Changing a minibinder against an Actinomycetota acyl-CoA dehydrogenase

The target was an acyl-CoA dehydrogenase from Actinomycetota, possibly a single domain of it.

Target sequence: MTLTELQPEPVELLGAACSRATSLIGPDLAALVSARITATLSGVPSTLDGDGLDDRDRDCLALVDQMLIDVASVSDATVASAARHFDSGGLSDFVTATYVTEARIRLGIAADLLLGGMA

Starting binder: MDKQTRFIKFVRRLIQDGDDEFIDDAPNEENKKEWLVKYAKFMVKILEKIEKYSDEIDEFEDDDELVEFFIDFMKEIIKEP

All structures and effects were computed, not measured, by comparing how well predicted interfaces scored.

The first mutant changed the binder's isoleucine 15 to valine, lysine 33 to arginine and methionine 43 to asparagine. It was predicted to be very damaging, leaving the starting design as the incumbent. Val15 and Arg33 kept their target partners, but the shorter, polar Asn43 lost target Leu107, perhaps leaving a greasy patch uncovered. Binder Lys9 also lost its hydrogen bonds to the target backbone.

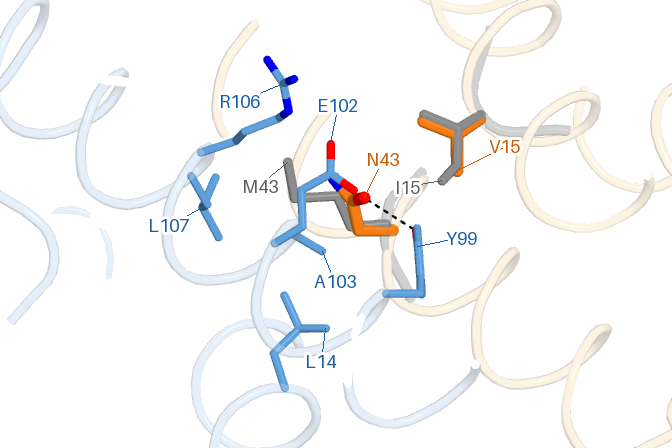
Methionine 43 to asparagine and isoleucine 15 to valine, with old side chains gray, new ones orange, and target residues including Leu14, Tyr99 and Leu107 blue. Here and below, any dashes link polar atoms that lie close in one sampled model; the description keeps to bonds found in a majority of the models.

Changing glutamine 4 to histidine, leucine 36 to asparagine and valine 37 to isoleucine sent computed binding far down. The mutant could not be placed reliably. Leu36, in the binder's second helix, had nestled among target Ala110, Ala111, Leu114 and Leu115, probably poor surroundings for an amide.

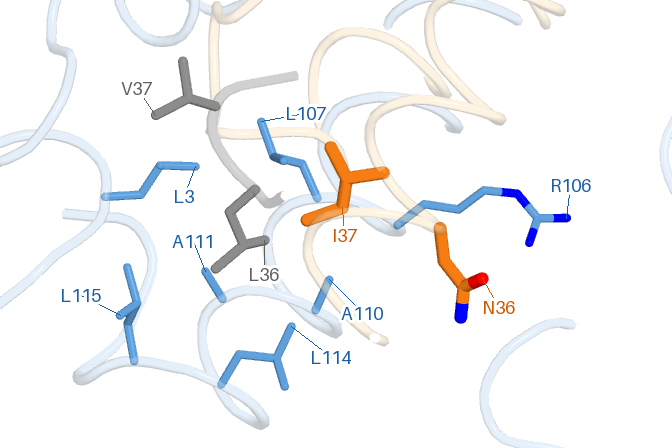
Leucine 36 to asparagine and valine 37 to isoleucine, overlaid on the incumbent's pose near target Ala110, Leu114 and Leu115.

Lysine 9 to glutamate, leucine 47 to methionine and isoleucine 50 to threonine were together predicted to destabilize the complex severely. No trustworthy pose emerged. Lys9, in the first helix, had hydrogen-bonded to the backbone of target Val71 and Val74, and glutamate cannot donate such bonds. The other two positions had covered target Tyr99.

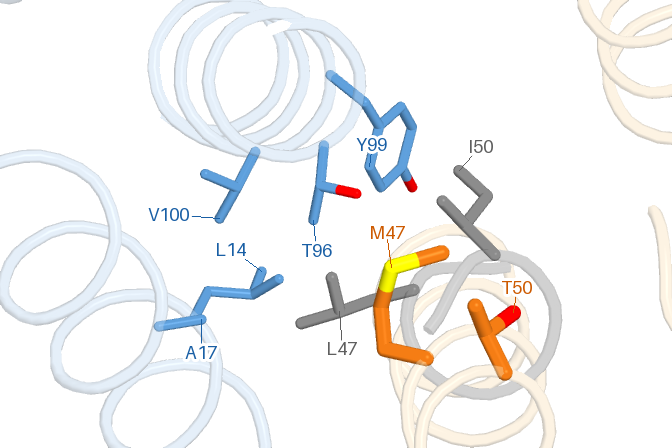
Leucine 47 to methionine and isoleucine 50 to threonine, overlaid on the incumbent's pose near target Thr96 and Tyr99.

The next mutant combined valine 11 to leucine, methionine 43 to glutamine and glutamate 51 to arginine. Computed binding fell steeply, and the placement was uncertain. Glu51 had formed a salt bridge with target Arg20, which another arginine would likely repel, while Met43 had occupied a largely nonpolar site.

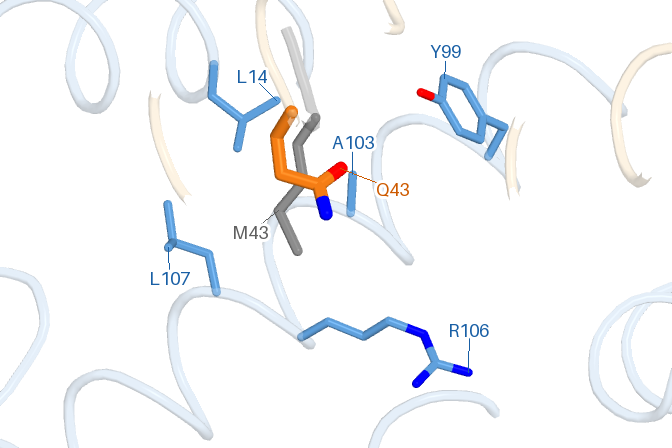
Methionine 43 to glutamine beside target Leu14, Ala103 and Leu107.

Phenylalanine 7 to asparagine, isoleucine 8 to valine and isoleucine 50 to proline were predicted to diminish binding greatly. Without a dependable pose, the cause was open. Phe7 and Ile8 had both touched target Val95, with Ile8 also reaching Met67, Val74 and Val79. Smaller residues might underfill that surface, and proline could disrupt the second helix.

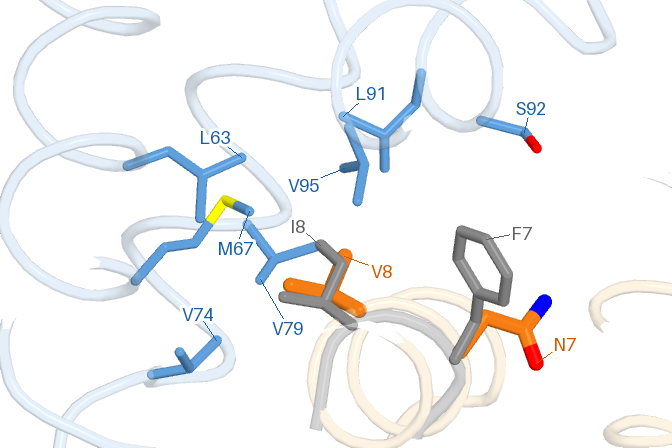
Isoleucine 8 to valine and phenylalanine 7 to asparagine near target Met67, Val79 and Val95.

With glutamine 4 to phenylalanine, threonine 5 to phenylalanine and arginine 12 to valine, computed binding dropped sharply. No convincing arrangement was found. The new side chains could replace neither Thr5's hydrogen bond to target Asp76 nor Arg12's salt bridge to target Glu102.

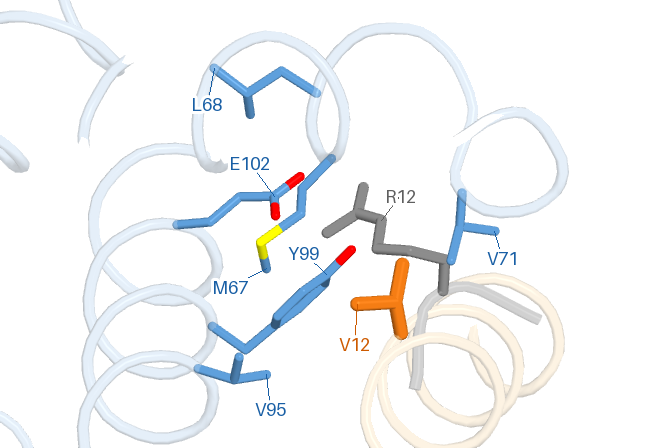
Arginine 12 to valine near target Met67, Val71 and Glu102.

Aspartate 19 to tryptophan, aspartate 58 to asparagine and glutamate 80 to aspartate were predicted to be advantageous, and this mutant became the incumbent. None of these positions touched the target consistently, before or after. Binder Tyr39 gained a contact with target Arg106, but the contacts did not really explain the improvement.

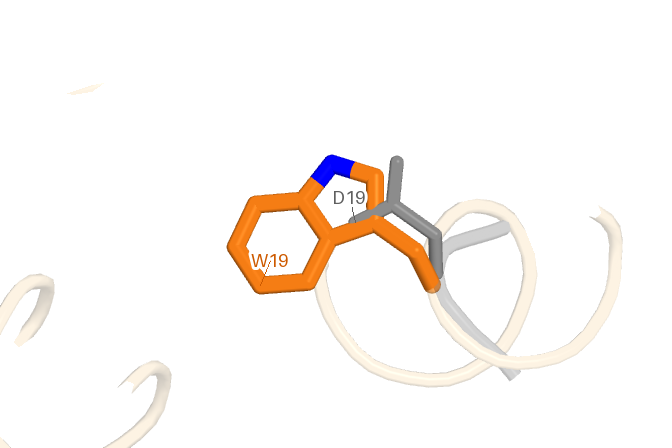
Aspartate 19 to tryptophan, with no target residue near enough to draw.

Changing aspartate 2 to serine, arginine 12 to methionine and tryptophan 35 to valine brought computed binding down. Ser2 preserved the backbone hydrogen bond to target Asp76. Met12 still lay against target Met67 and Val71 but gave up arginine's polar bonds, while Val35 fell away from target Leu114. Binder Lys9 lost its hydrogen bonds too, so several losses may have added up.

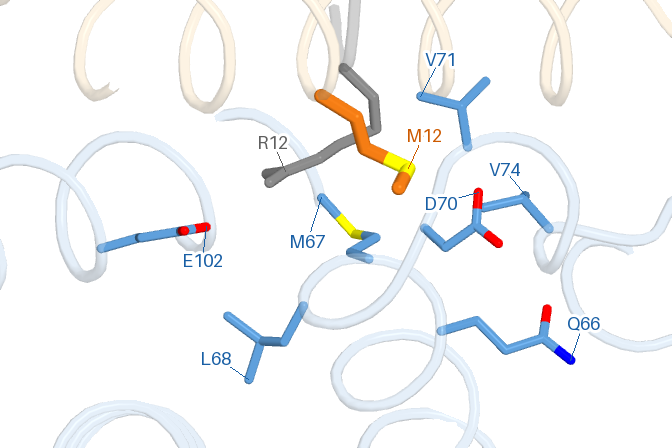
Arginine 12 to methionine among target Met67, Asp70, Val71 and Val74.

A mutant carrying phenylalanine 7 to leucine, leucine 47 to phenylalanine and glutamate 51 to tyrosine was predicted to be highly damaging. Its position on the target was unresolved. A rigid ring might have crowded target Tyr99, where Leu47 had fitted, and tyrosine lacked the charge to pair with target Arg20.

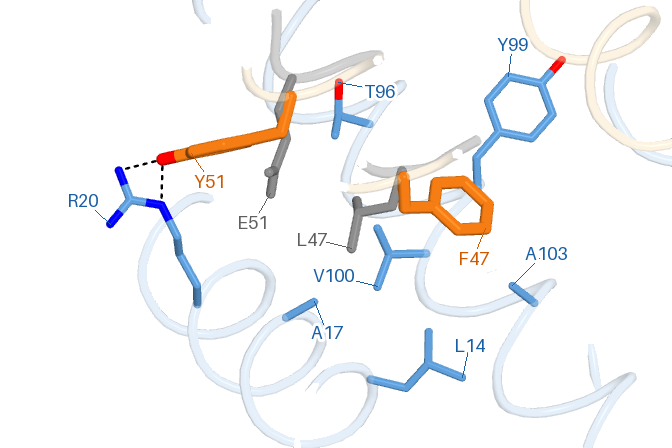
Leucine 47 to phenylalanine and glutamate 51 to tyrosine near target Arg20 and Tyr99.

Next came arginine 12 to valine, arginine 13 to histidine and methionine 43 to valine. Computed binding plunged, with no credible pose. Arg12 had reached target Met67 and Glu102, and Met43 had spanned target Leu14 and Leu107. Valine was probably too short for either job, and it favors helices less.

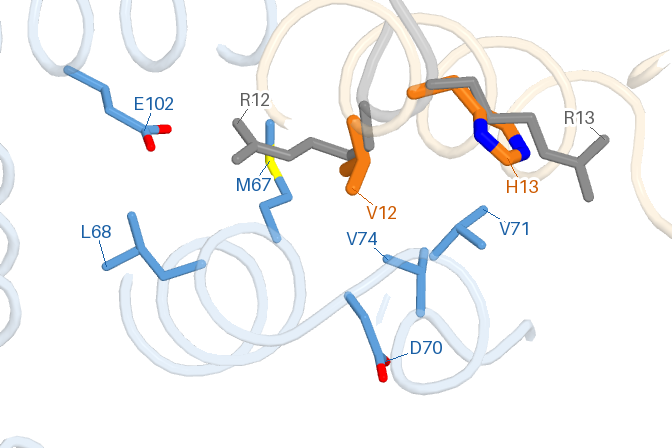
Arginine 12 to valine and arginine 13 to histidine near target Met67, Val71 and Glu102.

Valine 37 to threonine, isoleucine 50 to valine and glutamate 51 to phenylalanine were predicted to destabilize the complex markedly. Thr37 gained a hydrogen bond to target Gln7 but lost Leu6, and Val50 no longer reached target Tyr99. Phe51 traded the salt bridge for contact with target Thr96. The new contacts apparently could not repay the losses.

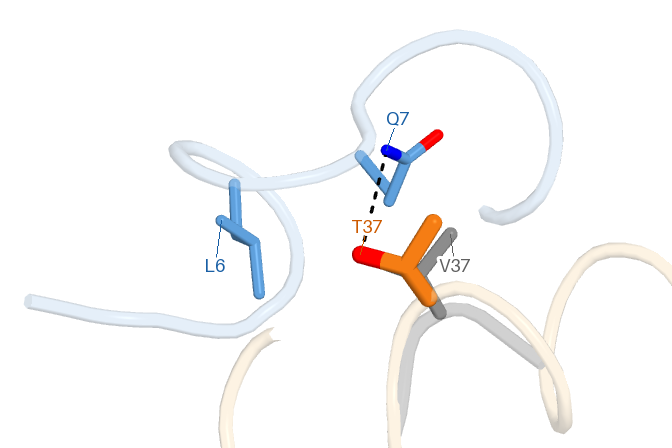
Valine 37 to threonine beside target Leu6 and Gln7.

For methionine 1 to proline, glutamine 16 to histidine and isoleucine 46 to methionine, computed binding went far down. The docking was unreliable, and the old contacts explained little. Met1 and Gln16 had only grazed the target, although Ile46 had rested on its Tyr99.

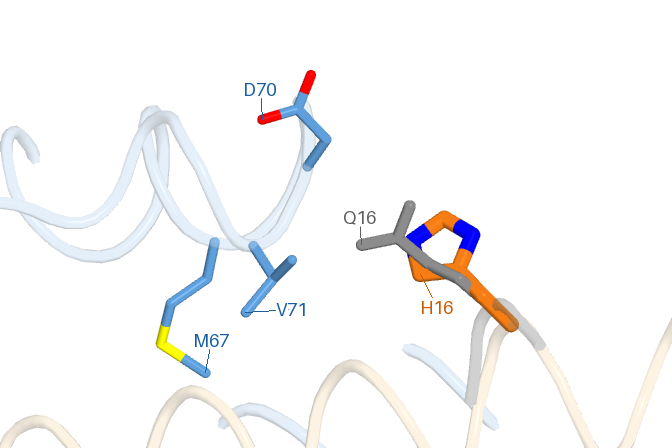
Glutamine 16 to histidine near target Met67, Asp70 and Val71.

Phenylalanine 7 to methionine, arginine 13 to phenylalanine and methionine 43 to glutamate were predicted to diminish binding drastically. No pose could be trusted. Glu43 would have brought a charge among target Leu14, Ala103 and Leu107, plausibly a costly burial despite the nearby Arg106.

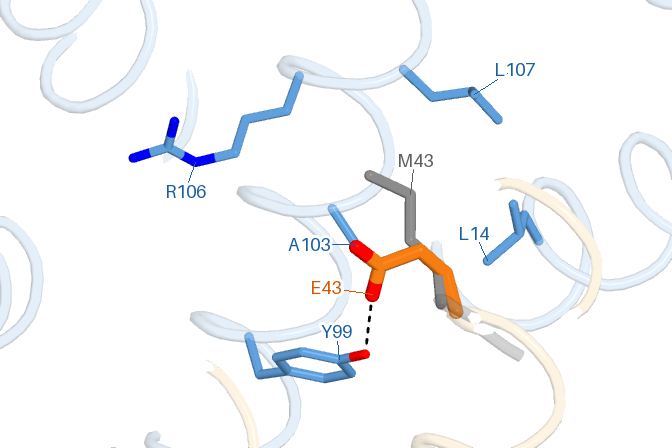
Methionine 43 to glutamate near target Leu14, Arg106 and Leu107.

Lysine 9 to arginine, arginine 12 to phenylalanine and alanine 40 to threonine were predicted to boost binding, making this mutant the incumbent. Arg9 hydrogen-bonded to the backbone of target Ala72 and Val74, where lysine had used Val71 and Val74. Thr40 kept target Pro10 and Leu107 and added Gln7.

Phe12 surrendered arginine's polar bonds but held target Met67 and Val71 while reaching Thr98 and Tyr99. A broad ring may have filled this site better than valine or methionine could. Meanwhile, binder Gln16 now hydrogen-bonded to target Glu102 and the Met67 backbone, Arg12's former partners. No single change could be given the credit.

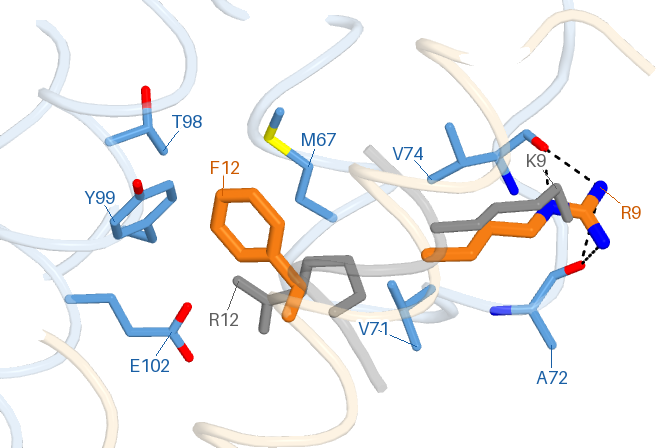
Arginine 12 to phenylalanine and lysine 9 to arginine among target Met67, Ala72, Val74 and Tyr99.

Glutamine 16 to histidine, tyrosine 39 to alanine and methionine 43 to glutamine drove computed binding down heavily. His16 retained the bond to target Glu102 but lost the one to Met67. Ala39 let go of target Ala110 and only brushed Leu107. Gln43 kept its neighbors and added a hydrogen bond to target Tyr99, which apparently did not offset the thinner nonpolar cover.

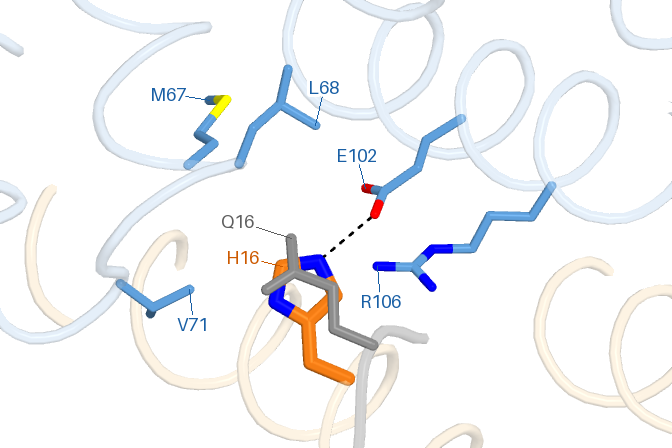
Glutamine 16 to histidine near target Met67, Leu68 and Glu102.

Changing threonine 5 to tyrosine, glutamine 16 to arginine and lysine 32 to tyrosine was predicted to be severely damaging. The binder found no well-supported position. Thr5 had sat against target Val74, Ser75 and Val79, perhaps leaving no room for a ring, and Arg16 might have been repelled by target Arg106.

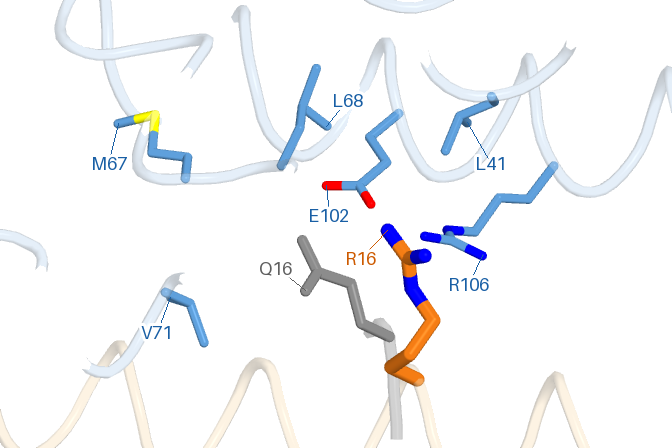
Glutamine 16 to arginine, overlaid on the incumbent's pose near target Met67, Glu102 and Arg106.

Aspartate 2 to lysine, arginine 13 to tryptophan and leucine 36 to tryptophan were predicted to destabilize the complex greatly. The pose was again doubtful. Lys2 might have suited target Asp76, but tryptophan was possibly too bulky for the space Leu36 had filled among target Leu3, Ala111 and Leu115.

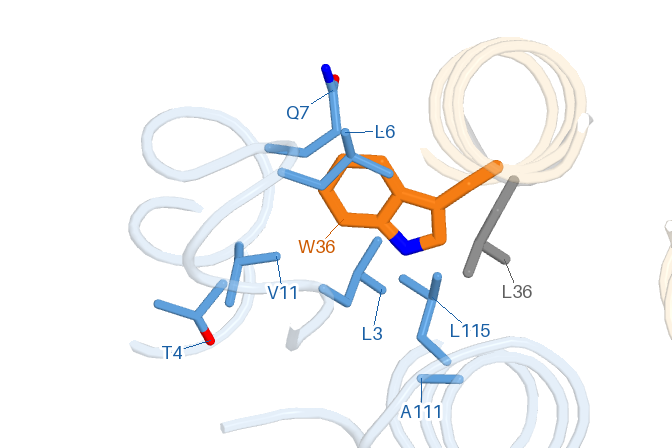
Leucine 36 to tryptophan, overlaid on the incumbent's pose near target Leu3, Ala111 and Leu115.

The best design overall carried Arg9, Phe12, Trp19, Thr40, Asn58 and Asp80. It was predicted to bind far better than the start, with a confidently modelled interface.

Final binder: MDKQTRFIRFVFRLIQDGWDEFIDDAPNEENKKEWLVKYTKFMVKILEKIEKYSDEINEFEDDDELVEFFIDFMKEIIKDP

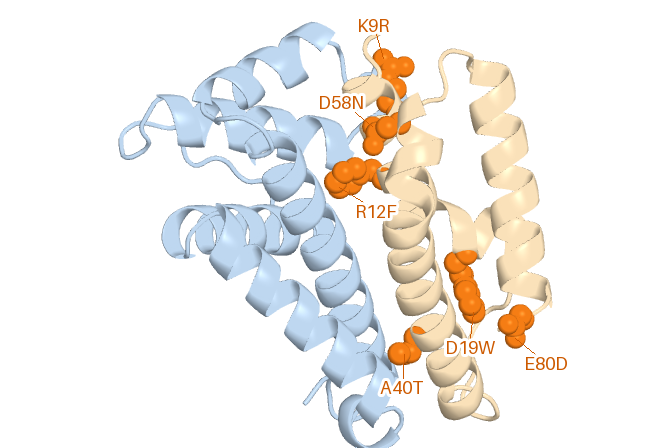
The whole final complex, with the target pale blue, the binder pale orange and the changed side chains as orange spheres.

With the caution that changes were never tested singly, the predictions favored two helices with closely fitted nonpolar faces. On the first, that meant Phe7, Ile8, Phe12 and Ile15 covering the target's Met67, Val95 and Tyr99. Polar support came from a small Thr5 at target Asp76, a long donor at position 9 for the backbone around target Val74, and Gln16 at target Glu102.

On the second helix, they favored Trp35 and a medium-sized Leu36 for the target's Ala110 to Leu115 stretch, Tyr39, Thr40 and a long, nonpolar Met43 around target Leu107, and aliphatic Leu47 and Ile50 on target Tyr99. They argued against polar or shorter residues at binder positions 36 and 43, bulky rings at 5, 36 and 47, an acid at 9, valine at 12, and replacing Glu51.